A binder for this site on a type II toxin-antitoxin system PemK/MazF family toxin has to satisfy two kinds of chemistry at once. The bacterial protein's strands present leucine, isoleucine and methionine side chains that are favorable to bury, but close by lie lysines, arginines and a glutamate, whose charges need either water or a polar partner.

The target sequence is: MDKLNFGDIVLLKFPFTDTKTFKKRPALIINDLNDDDVIVCRITSKIYKTPFDVYIDNWEKSGLRLPSVIRVHKLATLEKDMVEIVMGKIHNSLKEKIRTIITKLTD

The starting binder is a nanobody (VHH): EVQLVESGGGLVQPGGSLTLSCAASGFTLSIDLLAWYRQAPGKKRELVAFILFAGEANYMDSVKGRFTISRDNAKNSVYLQMNSLRAEDTAVYYCAAFDLVEGSSSWGQGTLVTVSS

The predicted pose of the binder on its target:
């Protein structure tokens, strides 16, 4: 799998196991750890306005159908092979907002 | 539930062309992404191409320049125009629809494409 970059919007893989219904949701790549793992945070079309949410106003240019927010505090480390599709990228202007929010998570 | 029906598969000579079609039916207001996957015998299913709601298309490297994906949002349909077909394109081709709001996916039964001289 090619290197994933901070700001990539991805669809997480639909599990093929015999488990109950899994949800496939968009996520933002925070960091490719240059191993088998990536750090992501959630993207949702439910519009939250907490200090940790970043609104995506040009959502269609980022590969999304609906207005969406990046929930920066909803972090996870996942295996890189859980990424099914790289759908798009956020605008570079949002990257600085996200960096600022990540710094706040340690305050 | 979204139901997907593929058509257009068949036997074709190397260098030939086929058009695959996939129609989605049912309550389909939330189809965010449509994709074609393929699976050759004994191999893992692989993503061939996808097309976003706004029409942006992406392709695996081996099919770029030969395959074209398109969608008709009014008909909830996706198409795959396959040109310059090669023996290695032989596979069962699957249509997939992804609803990113509900987090669900739907898959067709597949259509066989055989490229053989």
């Amino acid at each position: 799998m090619d290197k994933l970059n901070f700001g990539d919007i991805v669809l997480l893989k639909f599990p093929f196991t015999d488990t109950k219904t899994f949800k496939k949701r968009p996520a933002l790549i925070i960091n490719d750890l240059n191993d088998d793992d990536v750090i992501v945070c959630r993207i949702t079309s439910k519009i939250y306005k907490t200090p940790f949410d970043v609104y995506i106003d040009n959502w269609e240019k980022s590969g999304l159908r609906l207005p969406s927010v990046i929930r920066v505090h909803k972090l996870a480390t996942l295996e890189k092979d859980m990424v099914e599709i790289v759908m798009g990228k956020i605008h570079n202007s949002l990257k600085e907002k996200i960096r600022t929010i990540i710094t706040k998570l340690t305050d | 539930e979204v139901q997907l029906v593929e058509s257009g598969g068949g036997l074709v000579q190397p260098g030939g062309s086929l058009t695959l079609s996939c129609a989605a039916s049912g309550f389909t207001l939330s189809i965010d992404l449509l994709a074609w996957y393929r699976q050759a015998p004994g191999k893992k299913r692989e993503l061939v191409a996808f097309i976003l709601f706004a029409g942006e298309a992406n392709y695996m490297d081996s099919v770029k320049g030969r395959f074209t994906i398109s969608r008709d949002n009014a008909k909830n349909s996706v198409y795959l125009q396959m040109n310059s077909l090669r023996a290695e394109d032989t596979a069962v081709y699957y249509c997939a629809a992804f609803d990113l709001v509900e987090g669900s996916s739907s898959w067709g039964q597949g259509t066989l494409v055989t490229v053989s001289s």

Residues are numbered sequentially along each chain, not by an antibody scheme. All structures and binding effects described here are computed, and none has been measured at the bench.

In the starting model, the binder's L33, L47 and F50 gather around target I85, while F98 and L100 in CDR3 cover target L11. Binder D32 and F53 meet the target's loop residue R65, and the CDR3 backbone hydrogen-bonds along target K23 to R25. Each variant is made from, and compared with, the best design so far, the incumbent.

L29D/D99S is predicted to bind about as well as the starting design, which stays the incumbent. The new aspartate in CDR1 only grazes target R65, and position 99 remains at the fringe of target K24. Binder S30 and L100 gain backbone hydrogen bonds while L33 loses target I85, changes that may offset each other.

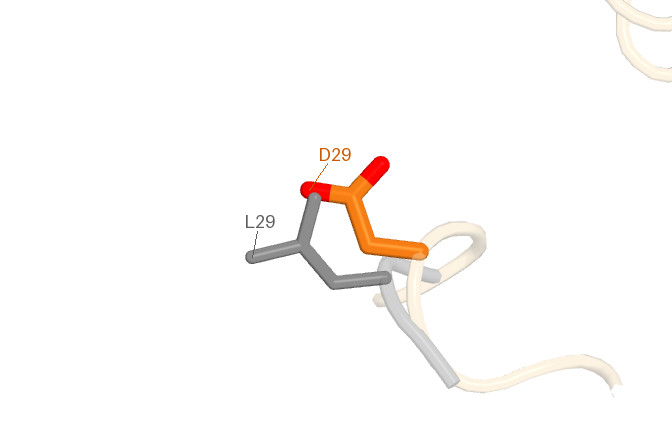
L29D is shown with the old side chain in gray and the new in orange; target residues, blue in the close-ups, are here too distant to be drawn. These views use one predicted model apiece and draw its polar contacts as dashes; some don't hold up in repeat predictions, and the text doesn't count them.

L100F/S105E, both in CDR3, is predicted to bind better and becomes the incumbent. F100 covers the same target L11, P26 and M87 as the leucine and adds a backbone hydrogen bond to R25. E105 forms a salt bridge with target K24, which the serine hardly reached. A larger nonpolar surface and a complementary charge are both plausible gains, but their shares cannot be separated.

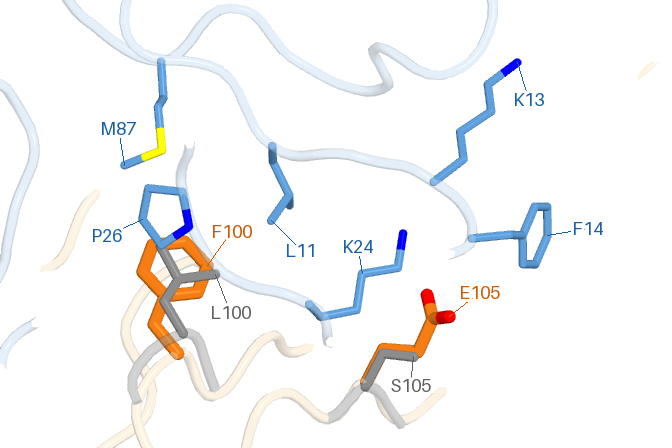
L100F/S105E is shown with target L11, K13, F14, K24, P26 and M87.

With S30R/S104T, the prediction is for better binding, and both mutations are carried forward. The contacts do not explain why. Position 30 gives up a hydrogen bond to target R65, and T104 merely brushes target K23. Binder E102 gains a backbone hydrogen bond to that lysine, but F100 loses its own to target R25.

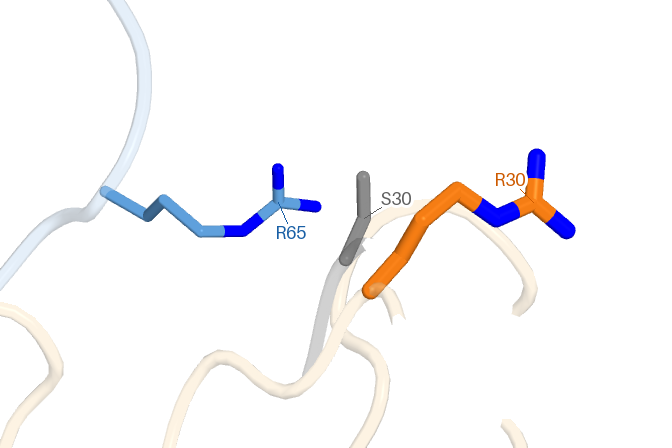
S30R is shown beside target R65.

D32Q/F98Y is predicted to bind far worse and is dropped. Neutral Q32 lies against target L66, and the aspartate's salt bridge to R65 is gone. Y98 keeps target L11 and adds K24, and binder A54 shifts from target E60 to G63. The lost charge pair is the likelier cause, though the tyrosine may contribute.

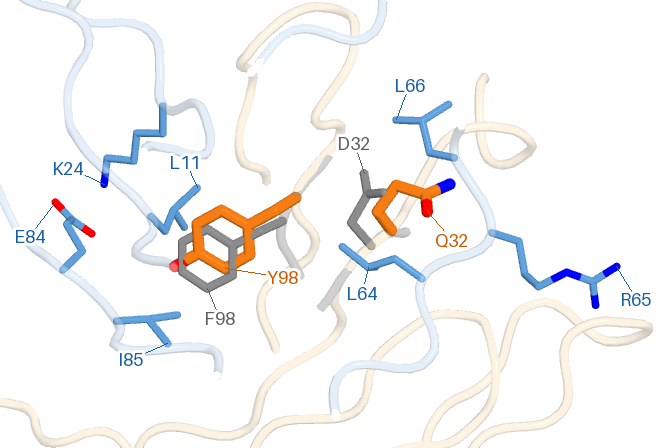
D32Q/F98Y appears among target residues including L11, K24, R65 and L66.

For F100M/G103D, predicted binding is far worse, and the nanobody cannot be placed reliably on the target. In the incumbent, F100 covers the nonpolar patch at target L11, P26 and M87, and G103 pairs backbone to backbone with target K24. Losing the ring, or putting a charged side chain on that glycine, could unsettle CDR3.

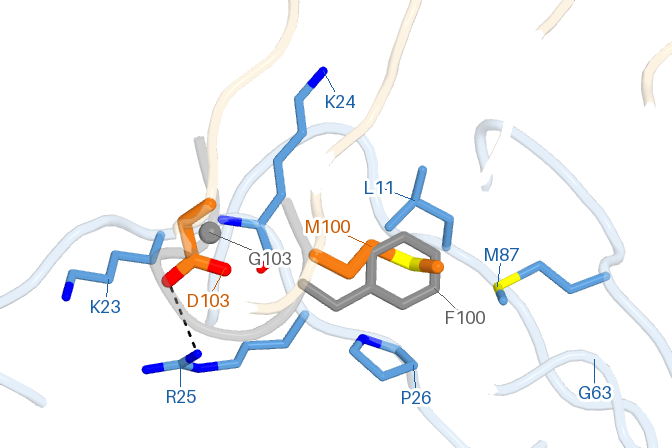
F100M/G103D is drawn with target residues including L11, K24, P26 and M87.

F53I/G103L is predicted to bind much worse than the incumbent. I53 in CDR2 still rests against target R65. L103 trades the glycine's backbone bond with target K24 for contact with R25, and binder E102 loses its bond to target K23. New contacts around target R65, including a salt bridge from binder D99, apparently do not compensate. Either the missing ring or the rearranged CDR3 could be responsible.

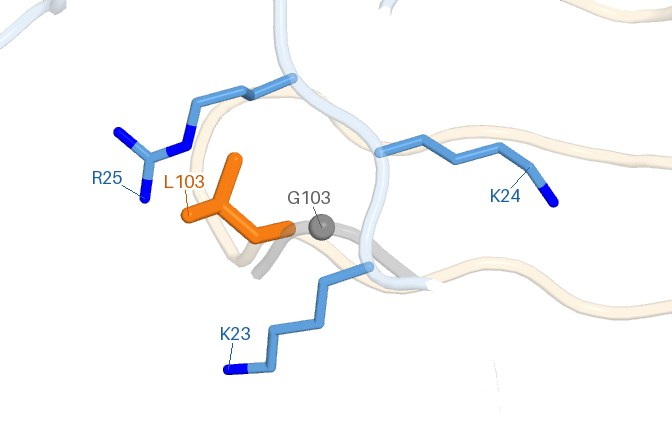
G103L is shown with target K23, K24 and R25.

The variant D32L/F50Y comes out far worse in predicted binding, with no trustworthy placement. Leucine cannot reproduce the salt bridge from D32 to target R65, and tyrosine brings a hydroxyl to a CDR2 position that lay on nonpolar target I85 and M87. Both are reasonable suspects, judging from the old contacts alone.

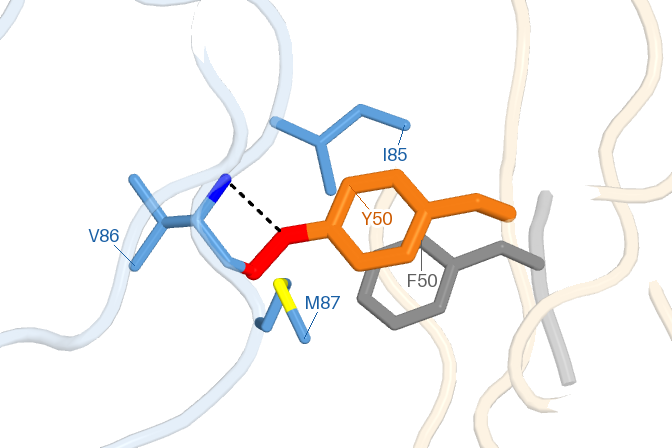
F50Y is shown with target I85, V86 and M87.

F100E/G103W is also predicted to bind far worse, and its binding mode is uncertain. A carboxylate would be costly to bury where F100 met target L11, P26 and M87. Tryptophan, meanwhile, adds considerable bulk where the binder's backbone approached target K24.

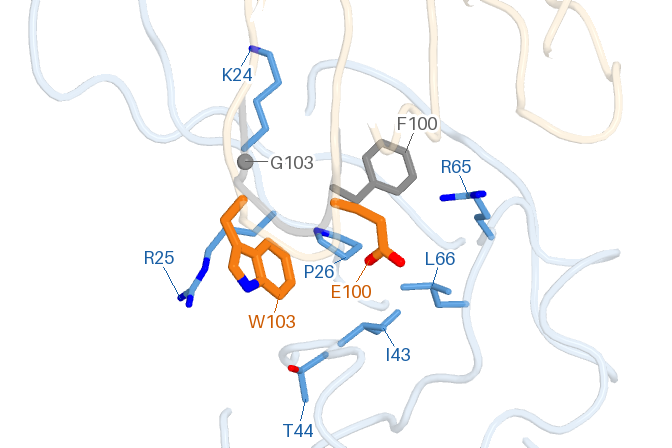
F100E/G103W appears with target residues including K24, R25, P26 and R65.

Combining D32Q/G103D/E105Y gives a design predicted to bind far worse, without a dependable model of the complex. The mutations remove the acidic partners of target R65 and K24 and alter the glycine paired with the K24 backbone. The new aspartate evidently does not make up for this, which suggests that the placement of a charge matters.

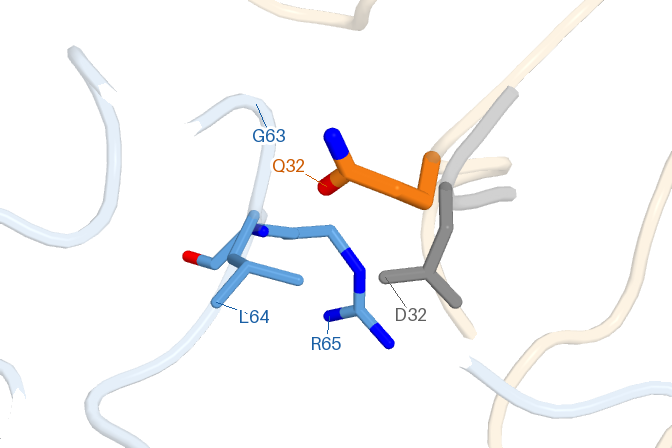
D32Q is shown near target G63, L64 and R65, with the variant laid onto the earlier design's pose.

L52P/F53Y/E105S is predicted to bind worse, so the incumbent stands. In CDR2, P52 still meets target G63 and Y53 still lies against R65. S105, however, has no steady contact where the glutamate paired with target K24. That salt bridge is the visible loss, although proline may also constrain the CDR2 backbone unfavorably.

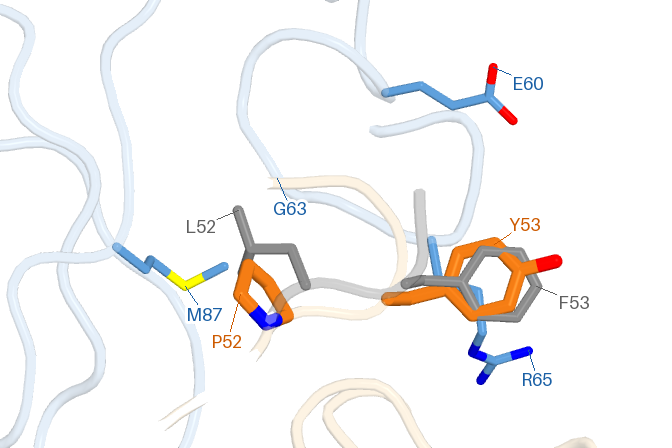
L52P/F53Y is shown with target E60, G63, R65 and M87.

Under L33P/F53I, predicted binding becomes far worse and no credible arrangement emerges. L33 had covered target I85, and proline both shortens its reach and removes a backbone NH. Position 53 again loses the flat ring that lay against target R65, a shape that generally suits arginine better than a branched aliphatic group does.

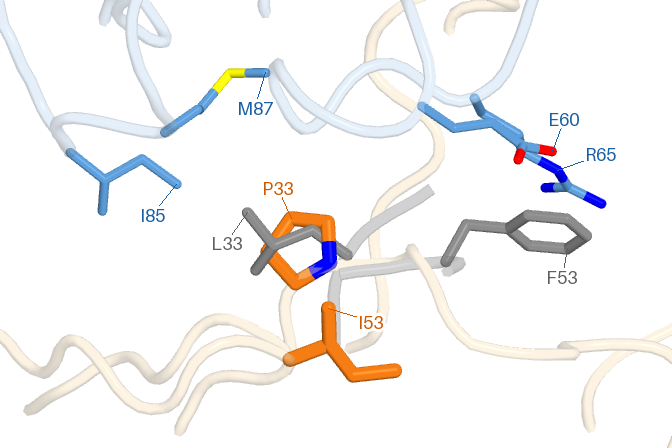
L33P/F53I is drawn with target E60, R65, I85 and M87.

L52T/G103W is predicted to bind much worse. The smaller T52 scarcely reaches target G63, and W103 leans on target R25 in place of the backbone bond to K24. Binder E102 loses target K23, L33 loses I85 and A54 loses E60. Losses across all three CDRs suggest that the whole nanobody sits less snugly.

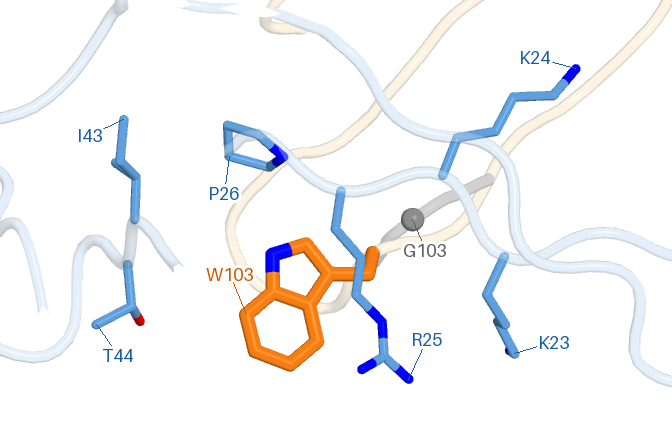
G103W appears with target K23 to P26, I43 and T44.

For R30N/L52F/G103P, the prediction is far worse binding. The local contacts give little warning: N30 hydrogen-bonds to target R65, F52 spans target G63 and M87, and P103 contacts target K23 and R25, with a backbone bond to K23. The bonds from binder G103 to target K24 and from E102 to K23 do disappear, and proline's rigidity may be costly, but the cause is unclear.

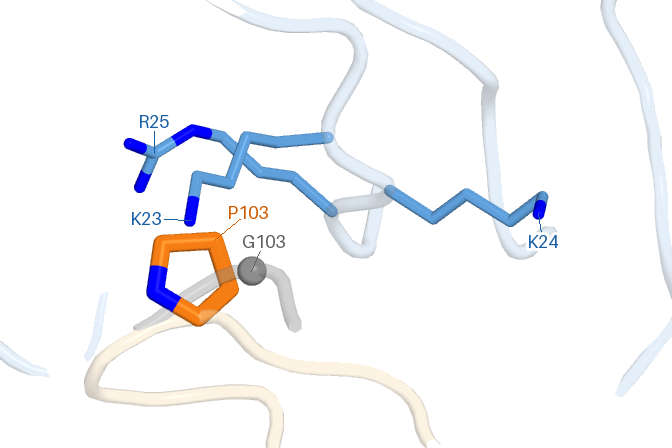
G103P is shown beside target K23, K24 and R25.

F50I/F53H/G103L is predicted to bind better and takes over as the incumbent. I50 keeps target I85 but lets go of M87, H53 stays against target R65, and L103 meets target K23 instead of bonding to K24. Around them, binder L33 moves from target I85 to L11, which binder F98 leaves, and framework Y37 engages target K24 and E84. G103L fared badly alongside F53I, so glycine is dispensable here but context matters. Keeping a ring at 53 or shrinking residue 50 may make the difference.

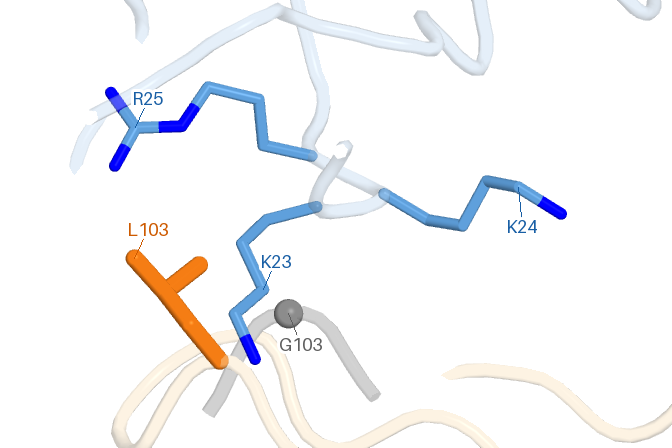
G103L is drawn with target K23, K24 and R25.

Adding L29E/L52N/E56N yields a design predicted to bind better, and all three mutations are kept. N52 preserves contact with target G63 and replaces the leucine's nonpolar contact with M87 by a hydrogen bond to that residue's backbone, while binder I50 regains M87. E29 bonds to target R65 through the backbone, rather than by a salt bridge. Position 56 has no steady contact before or after, so the new hydrogen bonds are the most evident explanation.

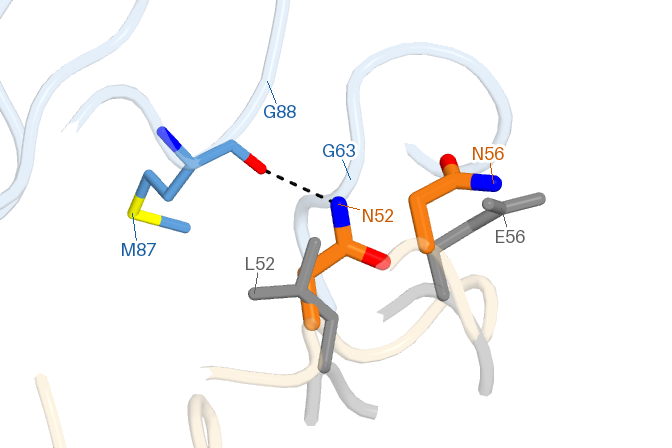
L52N/E56N is shown with target G63, M87 and G88.

D32P/N58I/D99R is predicted to bind far worse, and its position on the target is unresolved. It removes the D32 salt bridge to target R65 and the N58 hydrogen bond to the backbone of target V86. It also puts a positive charge at 99, which had been at the edge of that same arginine. Any of these could hurt.

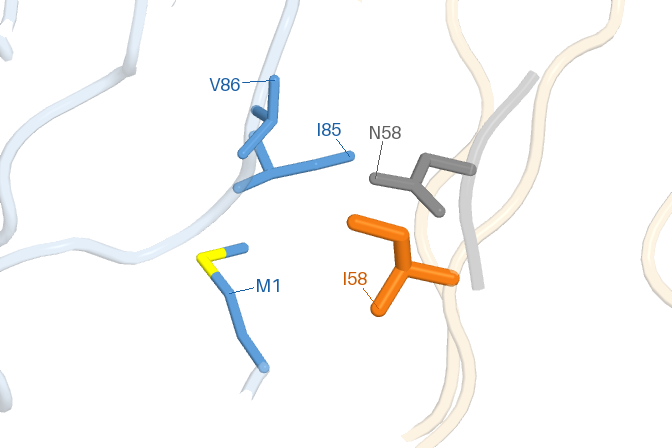
N58I appears with target M1, I85 and V86.

With L33F/N52L/V101D, the design is predicted to bind far worse. D101 gains a hydrogen bond to target S45 and a salt bridge to R65, which binder D99 now also pairs with. But F33 exchanges target M87 for K24, L52 cannot hydrogen-bond to the M87 backbone, and binder N58 switches its bond from target V86 to M87. Extra charge pairs seem unable to offset a disturbed fit along this strand.

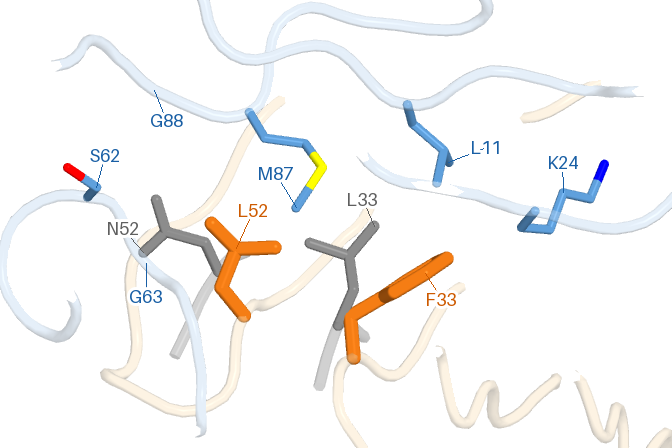
L33F/N52L is drawn with target residues including L11, K24, G63 and M87.

N58I/Y59S is predicted to bind worse and is not kept. I58 lies on target I85 and M87 but cannot make the asparagine's bond to the V86 backbone, and S59 loses a marginal contact with target I85. Binder N52 also loses its hold on target G63 and M87. Added nonpolar contact appears a poor trade for these CDR2 hydrogen bonds.

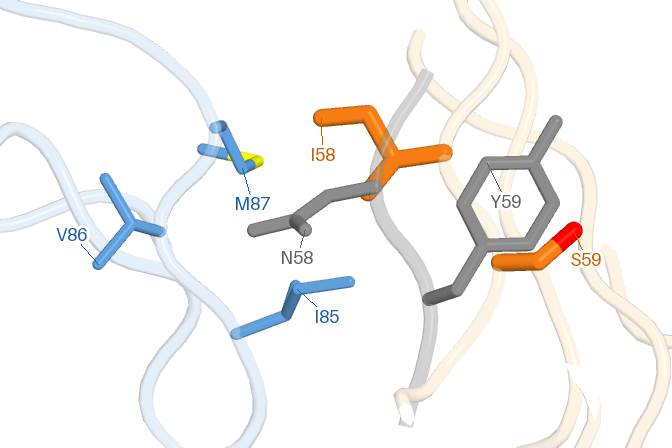
N58I/Y59S is shown with target I85, V86 and M87.

The best design overall carries L29E/S30R/F50I/L52N/F53H/E56N/L100F/G103L/S104T/S105E. It is predicted to bind far better than the start, and its interface is modelled with confidence.

Its sequence is: EVQLVESGGGLVQPGGSLTLSCAASGFTERIDLLAWYRQAPGKKRELVAIINHAGNANYMDSVKGRFTISRDNAKNSVYLQMNSLRAEDTAVYYCAAFDFVELTESWGQGTLVTVSS

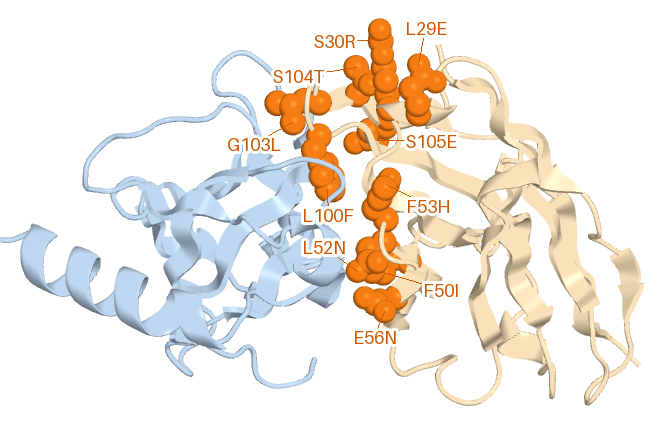
The final complex is shown with the target in pale blue, the binder in pale orange and the side chains that differ from the start as orange spheres.

Since no mutation was tested alone, the preferences of individual positions remain inferences. The predictions favor a nonpolar core in which binder F100, L33, I50 and L47 cover target L11, P26, I85 and M87. At target R65 they favor an aspartate at binder position 32 and a ring at 53, supported by backbone bonds from 29 and 30. Along the backbone of target V86 and M87, they favor small hydrogen-bonding side chains such as N52 and N58. Target K24 is met by binder Y37, F98 and F100. An acid at 105 also looks useful, although its salt bridge is not among the final contacts.

The predictions argue against removing the charge at binder position 32, replacing L33 with proline or phenylalanine, replacing F100 with methionine or glutamate, or turning the asparagines at 52 and 58 into hydrophobic residues. Position 103 accommodates glycine or, with suitable partners, leucine, whereas variants with aspartate or tryptophan there fare poorly, as does every variant that introduces a proline into a CDR.